Interviewer: A leucine on a loop of the target, a peptidase A2 domain-containing protein from Myxococcia, is ringed by side chains of the starting nanobody. Both chains are numbered sequentially.

Target: MDRPDEKPVAATVTAFDPSADLIYLVAELSGPLGAQKYRFVLDTACAETLITPESVDKLGYSARHGDSITAVTTALDREPGYRLRVSRFEALGYAVTDFRVHVHDLPEESGIDGLIGLNFLRAFNYEIRSKEGRILVSRA

Starting nanobody: QVQLVESGGGLVQPGGRLRLSCAASGFFFIIYEMQWYRQSPGTERELVAAIKGLNSSTDYGDSVKGRFTISRDNAKTTVYLEMNSLKPEDTATYYCSAKGRKADYWGRGTQVTVSS

Co-folded model of the target and the binder:
Amino acid sequence: MDRPDEKPVAATVTAFDPSADLIYLVAELSGPLGAQKYRFVLDTACAETLITPESVDKLGYSARHGDSITAVTTALDREPGYRLRVSRFEALGYAVTDFRVHVHDLPEESGIDGLIGLNFLRAFNYEIRSKEGRILVSRA
Amino acid sequence: QVQLVESGGGLVQPGGRLRLSCAASGFFFIIYEMQWYRQSPGTERELVAAIKGLNSSTDYGDSVKGRFTISRDNAKTTVYLEMNSLKPEDTATYYCSAKGRKADYWGRGTQVTVSS
């Protein structure tokens, strides 16, 4: 029986509701006060990962922990937000330490805490199986 | 920088249809409300349709209800306006707008002409 010379690449599988309007995911973030789980939307059209101030406040972060006050380039009215390194960001079965996020408000009653963007996703190979409601992620 | 670029306008006969597109870039598209406005010479800009961010709920001006449909494609960061049963009074420049907290952002517009 012949086998390929290549080693299999480990993969994780994350389920999502294929009938929902958006892909909702759970991410776990860590900070000085511990870890919390948050509800995110996957956004492959966004270069950055966004989280609300209320969410990072629960972790023990504030604007003074931030790298800089910026006009967030992805914000319409150039409202000041800030960039922050959370000690750990885990989603899709993978964790990244010292992960940069943009802290910015979301519309009222959005029902989510943030958006997962390309700065998280580009470290992985991923496949979205929309009909199955599954995301497959592997590290190269 | 925020960019909104409309396309799909043109000349069409009454009862015809057109589909307008608005390509957006430079902001967190998925969370912001997008709107279509129109304006004829000598008139004020008129809200045609709106689509909220995230939940994508829609609203329409009374004169276009049942004839026009707004939609968005968050993966392509594009807003559409499907216009059916067009009337001469729909003749206008159509503008895409992104609703900011302090100010709205505008495209340059695309012309729609419905000639009898």

What holds them together?

Designer: Every structure and outcome here is a prediction, and no binding has been measured. That leucine, Leu76, meets the binder's Val2, Phe27, Tyr32, Ala98 and Tyr105. The binder's Phe28, Ile30 and Ile31 cover a hydrophobic patch around target Leu115.

Interviewer: What happens with phenylalanine in place of Tyr32 in CDR1, plus tyrosine in place of Gly100 and phenylalanine in place of Tyr105 in CDR3?

Designer: Predicted affinity decreases, and no reliable pose emerges. Both original tyrosines lie against target Leu76, which Gly100 only grazes. Tyr105 also hydrogen-bonds to its backbone, so losing that hydroxyl may matter. The start remains the incumbent, our best design so far.

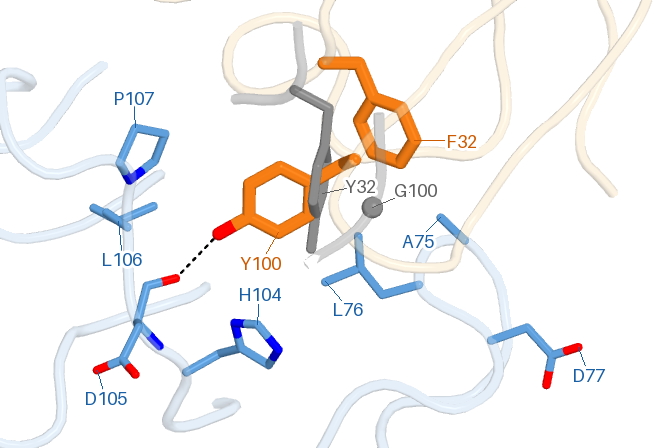
Tyrosine in place of Gly100 and phenylalanine in place of Tyr32 near target Leu76 and Asp77, with old side chains gray, new ones orange and target residues blue. Each close-up shows one of several predicted models, with close polar atoms joined by dashes; the discussion ignores those that don't recur across predictions.

Interviewer: And arginine in place of Phe28, proline in place of Ile30 and lysine in place of Arg101?

Designer: The set is predicted to be deleterious, and its placement is uncertain. Phe28 rests on target Cys46, Leu50, Thr74 and Leu115, probably poor surroundings for a charge. Ile30's contact with Leu115 and Arg101's salt bridge to target Glu79 are also at stake.

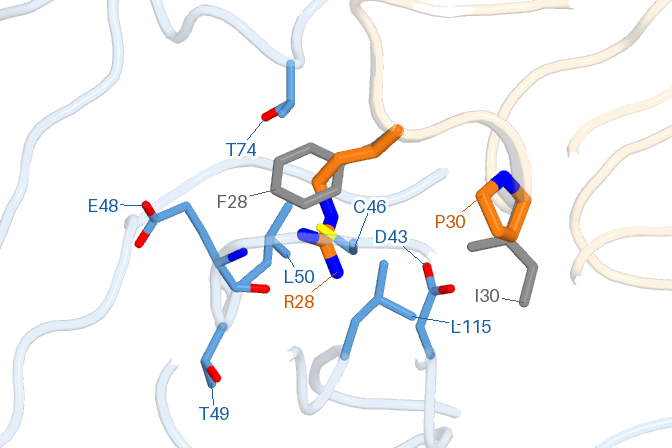
Arginine in place of Phe28 and proline in place of Ile30, overlaid on the earlier pose near target Cys46, Leu50 and Leu115.

Interviewer: Arginine in place of Tyr32, with glutamate in place of Leu54 in CDR2?

Designer: This scores below the incumbent, without a dependable pose. Tyr32 touches target Leu76, and Leu54 touches Ser110 and Ile112, so both mutations bring charge to largely nonpolar contacts, a plausible cost.

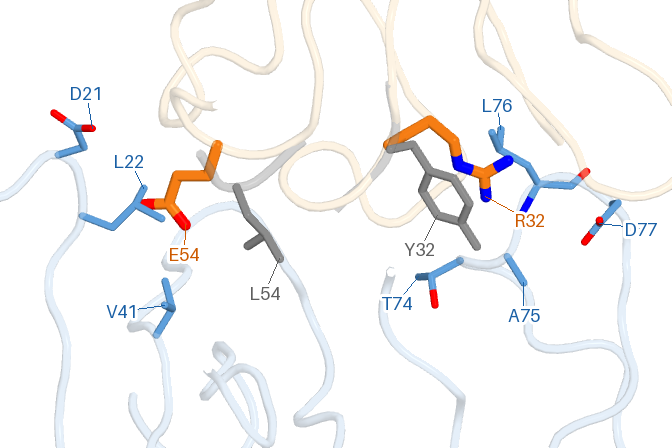
Glutamate in place of Leu54 and arginine in place of Tyr32, overlaid on the earlier pose near target Leu22 and Leu76.

Interviewer: How about tyrosine in place of Phe27, isoleucine in place of Phe28 and glycine in place of Lys99?

Designer: They are computed to be unfavorable. Phe27 leans on target Leu76, Lys99 brushes it, and Phe28 covers the hydrophobic patch. With the new pose unresolved, the cause is unclear.

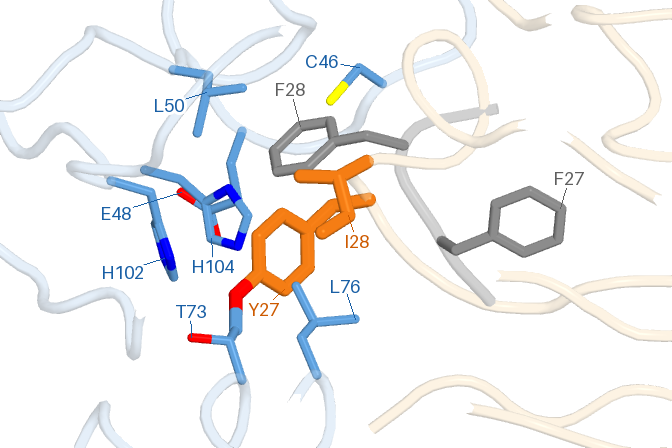
Isoleucine in place of Phe28 and tyrosine in place of Phe27 near target Leu50 and Leu76.

Interviewer: Leucine in place of Phe28, and alanine in place of Ile30?

Designer: The pair is expected to reduce affinity, and the binder finds no convincing position. Both side chains touching target Leu115 shrink, so nonpolar character alone seems insufficient.

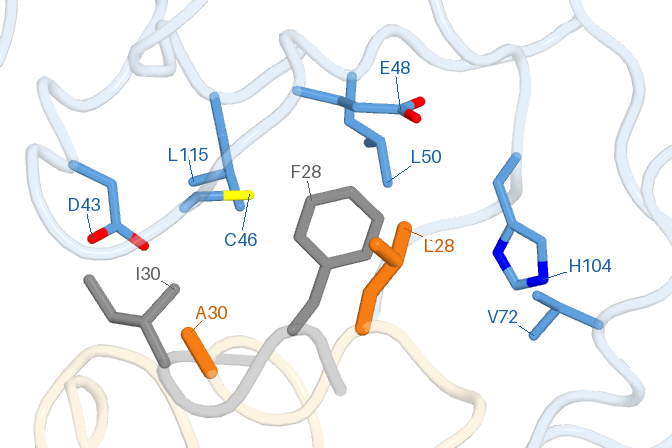
Leucine in place of Phe28 and alanine in place of Ile30 near target Asp43, Leu50 and Leu115.

Interviewer: What of tyrosine in place of Phe28, arginine in place of Gly100 and phenylalanine in place of Tyr105?

Designer: Predicted affinity decreases, with the pose in doubt. A hydroxyl is added at the hydrophobic patch, another is removed beside target Leu76, and position 100 gains bulk. Any could be responsible.

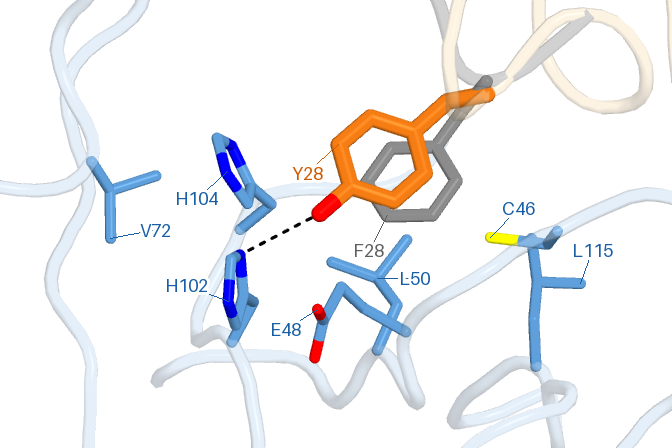
Tyrosine in place of Phe28 near target Cys46, Leu50 and Leu115.

Interviewer: And proline in place of Phe28, leucine in place of Ile30 and histidine in place of Asn55?

Designer: This design scores above the incumbent and replaces it. Pro28 keeps only target Leu50 among the ring's partners, and gives up a backbone hydrogen bond to Thr74. Leu30 lies against Asp43 instead of Leu115. In CDR2, His55 hydrogen-bonds to target Asp21, which asparagine hardly reached. That bond and a stiffer CDR1 may outweigh the lost packing.

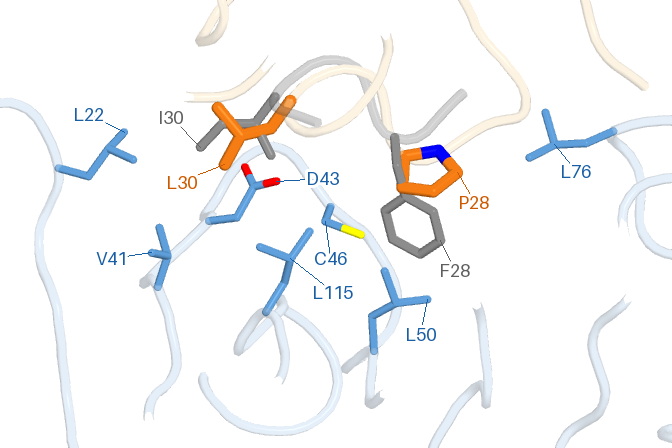
Proline in place of Phe28 and leucine in place of Ile30 near target Asp43, Leu50 and Leu115.

Interviewer: In CDR3, alanine in place of Arg101 and glutamate in place of Asp104?

Designer: They are predicted to be beneficial and are kept. Arg101 by now only skims target Glu79 and Asp105, Ala101 skims Asp105, and neither acid at 104 makes lasting contact. The gain may come from a shift in pose: the binder's Lys102 forms a salt bridge with Asp105 and Ala103 meets target Pro80, while Phe27 and Tyr32 leave Leu76.

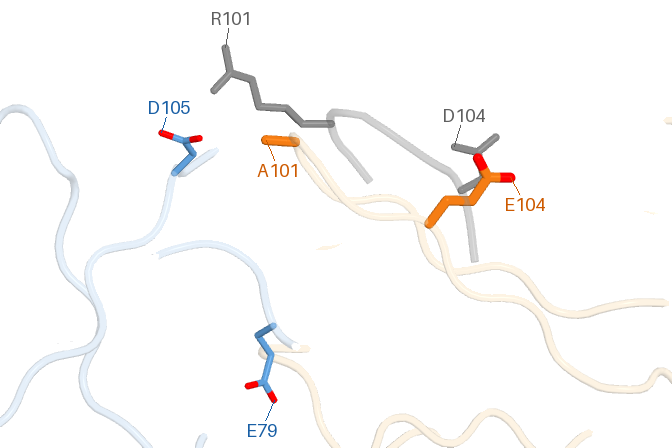
Alanine in place of Arg101 and glutamate in place of Asp104, with target Glu79 and Asp105.

Interviewer: In CDR1, asparagine in place of Gly26 and methionine in place of Leu30?

Designer: These are computed to be unfavorable. Met30 reaches target Val41 as well as Asp43, but Asn26 loses glycine's faint touch on Glu79, and the binder's Leu54 leaves target Pro107. Extra reach need not mean a better fit.

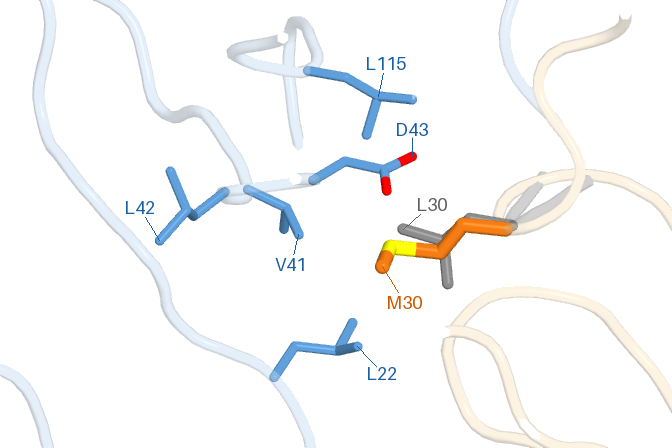
Methionine in place of Leu30 near target Val41 and Asp43.

Interviewer: Asparagine in place of Pro28, together with arginine in place of Ala103?

Designer: Predicted affinity decreases sharply, and no trustworthy pose remains. In the incumbent, Pro28 sits against target Leu50 and His104, and Ala103 against Pro80. A polar, more flexible residue may suit position 28 poorly, though neither mutation is isolated.

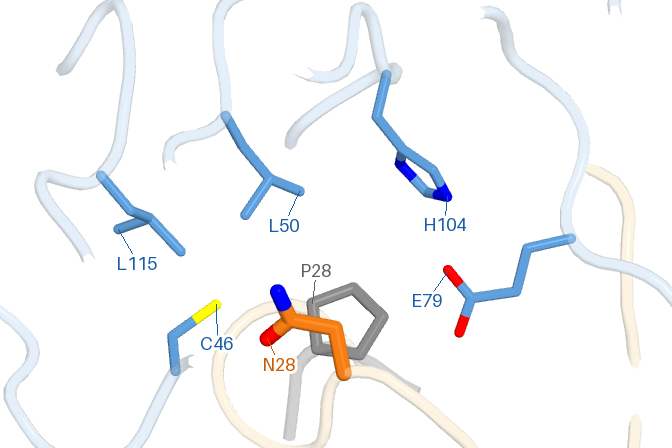
Asparagine in place of Pro28 near target Leu50 and His104.

Interviewer: What about leucine in place of Ile31 and threonine in place of Tyr105?

Designer: That scores far below the incumbent. Leu31 retains target Leu106, Pro107 and Leu115, while position 105 trades light contact with Arg78, Glu79 and Pro80 for a brush with Ala75. The binder shifts, returning Tyr32 to Leu76 but losing Leu54's contact with Pro107, Lys102's salt bridge and Ala103's contact with Pro80. Those losses probably dominate.

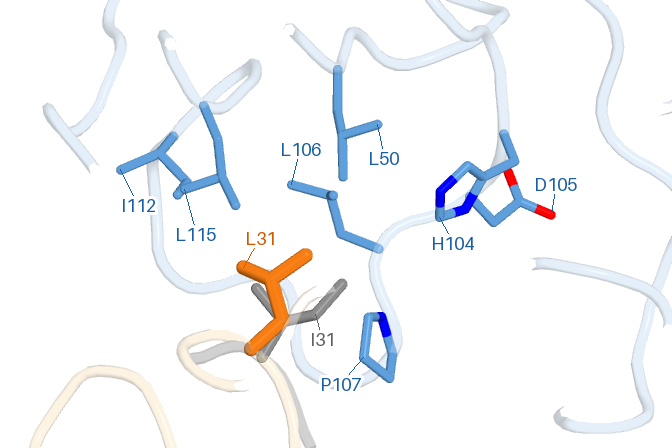
Leucine in place of Ile31 near target Leu106, Pro107 and Leu115.

Interviewer: Leucine in place of Gly100, and arginine in place of Ala103?

Designer: The pair is expected to enhance affinity and carries forward. Leu100 reaches target Pro107, where glycine had no steady partner. Arg103 keeps Pro80 and adds a hydrogen bond to the backbone of Arg78. Lys102's salt bridge goes, but Pro28 and Tyr32 now lie against Glu79, and His55 nestles against Asp21. Arginine is evidently tolerated at 103, which points to Asn28 in the earlier decline.

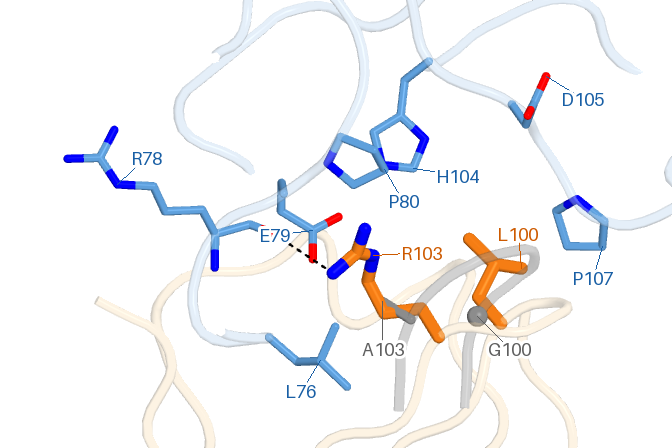
Arginine in place of Ala103 and leucine in place of Gly100 near target Arg78, Pro80 and Pro107.

Interviewer: And aspartate in place of Glu33, with arginine in place of Ala101?

Designer: Predicted affinity increases, making this the incumbent. Neither acid at CDR1 position 33 engages the target. Ala101 makes no steady contact either, whereas Arg101 lies along target Asp105 and hydrogen-bonds to the backbone of Leu106. It is the likelier contributor, and its earlier removal suggests its value depends on the pose.

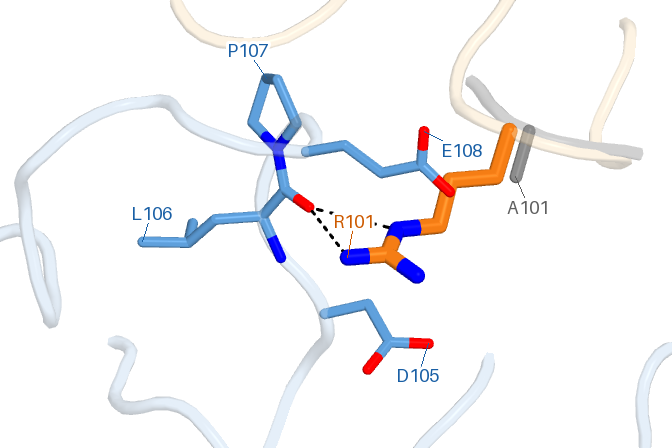
Arginine in place of Ala101 near target Asp105 and Leu106.

Interviewer: Asparagine in place of Leu54 and glutamine in place of Tyr105?

Designer: They are predicted to be strongly deleterious, leaving the pose undetermined. Leu54 covers target Leu22 and Pro107, while Tyr105 both presses on and hydrogen-bonds to Glu79. Amides probably replace those nonpolar surfaces poorly.

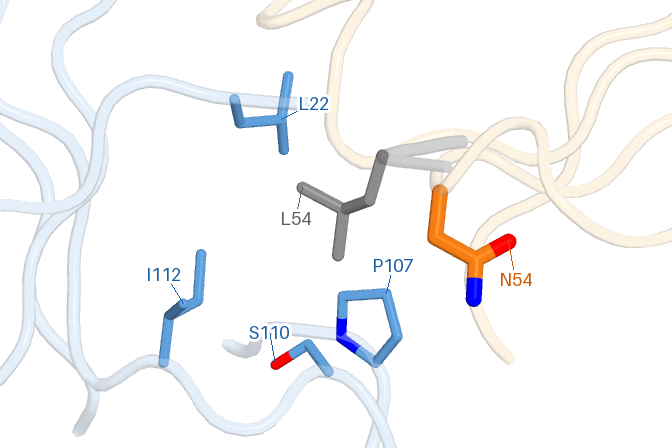
Asparagine in place of Leu54 near target Leu22 and Pro107.

Interviewer: Tryptophan in place of Tyr32, serine in place of Arg101 and tyrosine in place of Arg103?

Designer: This is computed to be highly unfavorable. Trp32 moves to target Pro80, giving up tyrosine's hydrogen bond to Glu79, and Ser101 loses Asp105 and Leu106. Tyr103 touches Glu79 and Pro80 and bonds to Asp77, but forfeits arginine's bonds to the backbone of Ala75, Leu76 and Arg78. Phe27 and Pro28 also leave Glu79. The lost hydrogen bonds are a likely cause.

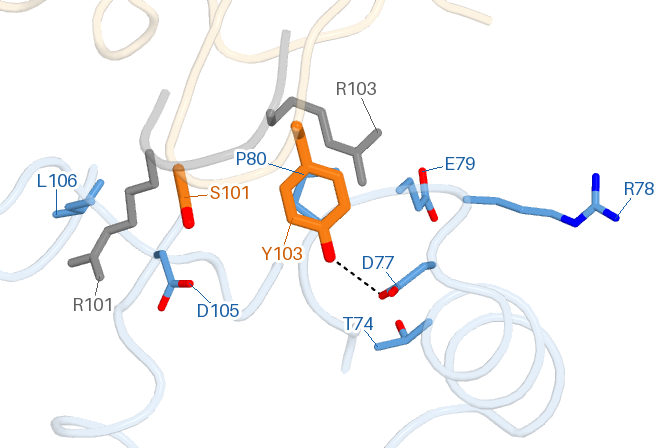
Tyrosine in place of Arg103 and serine in place of Arg101 near target Asp77, Arg78 and Asp105.

Interviewer: Which design comes out best?

Designer: The one that gains Asp33 and regains Arg101, while carrying Pro28, Leu30, His55, Leu100, Arg103 and Glu104. It scores far above the start, with a confidently modelled interface.

Its sequence: QVQLVESGGGLVQPGGRLRLSCAASGFPFLIYDMQWYRQSPGTERELVAAIKGLHSSTDYGDSVKGRFTISRDNAKTTVYLEMNSLKPEDTATYYCSAKLRKREYWGRGTQVTVSS

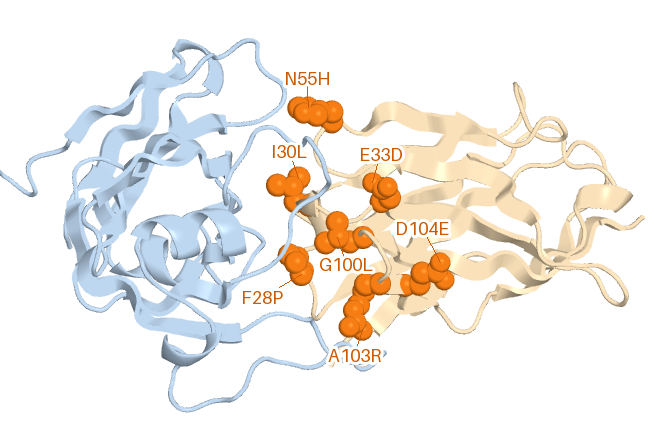
The whole final complex, target pale blue and binder pale orange, with side chains that differ from the start as orange spheres.

Interviewer: So what does this target want?

Designer: Mutations came in groups, so individual roles are inferred. The predictions favor aliphatic side chains at binder positions 31, 54 and 100 around target Pro107, proline at 28 against Leu50, and leucine at 30 beside Asp43. They favor hydrogen-bond donors facing the acids: tyrosines at 32 and 105 for Glu79, which Phe27 also flanks, and histidine at 55 for Asp21. Arginines at 101 and 103 suit the backbone of the target's loops. The predictions disfavor designs that put polar or charged residues at 28 or 54, or that replace the tyrosine at 32 or 105.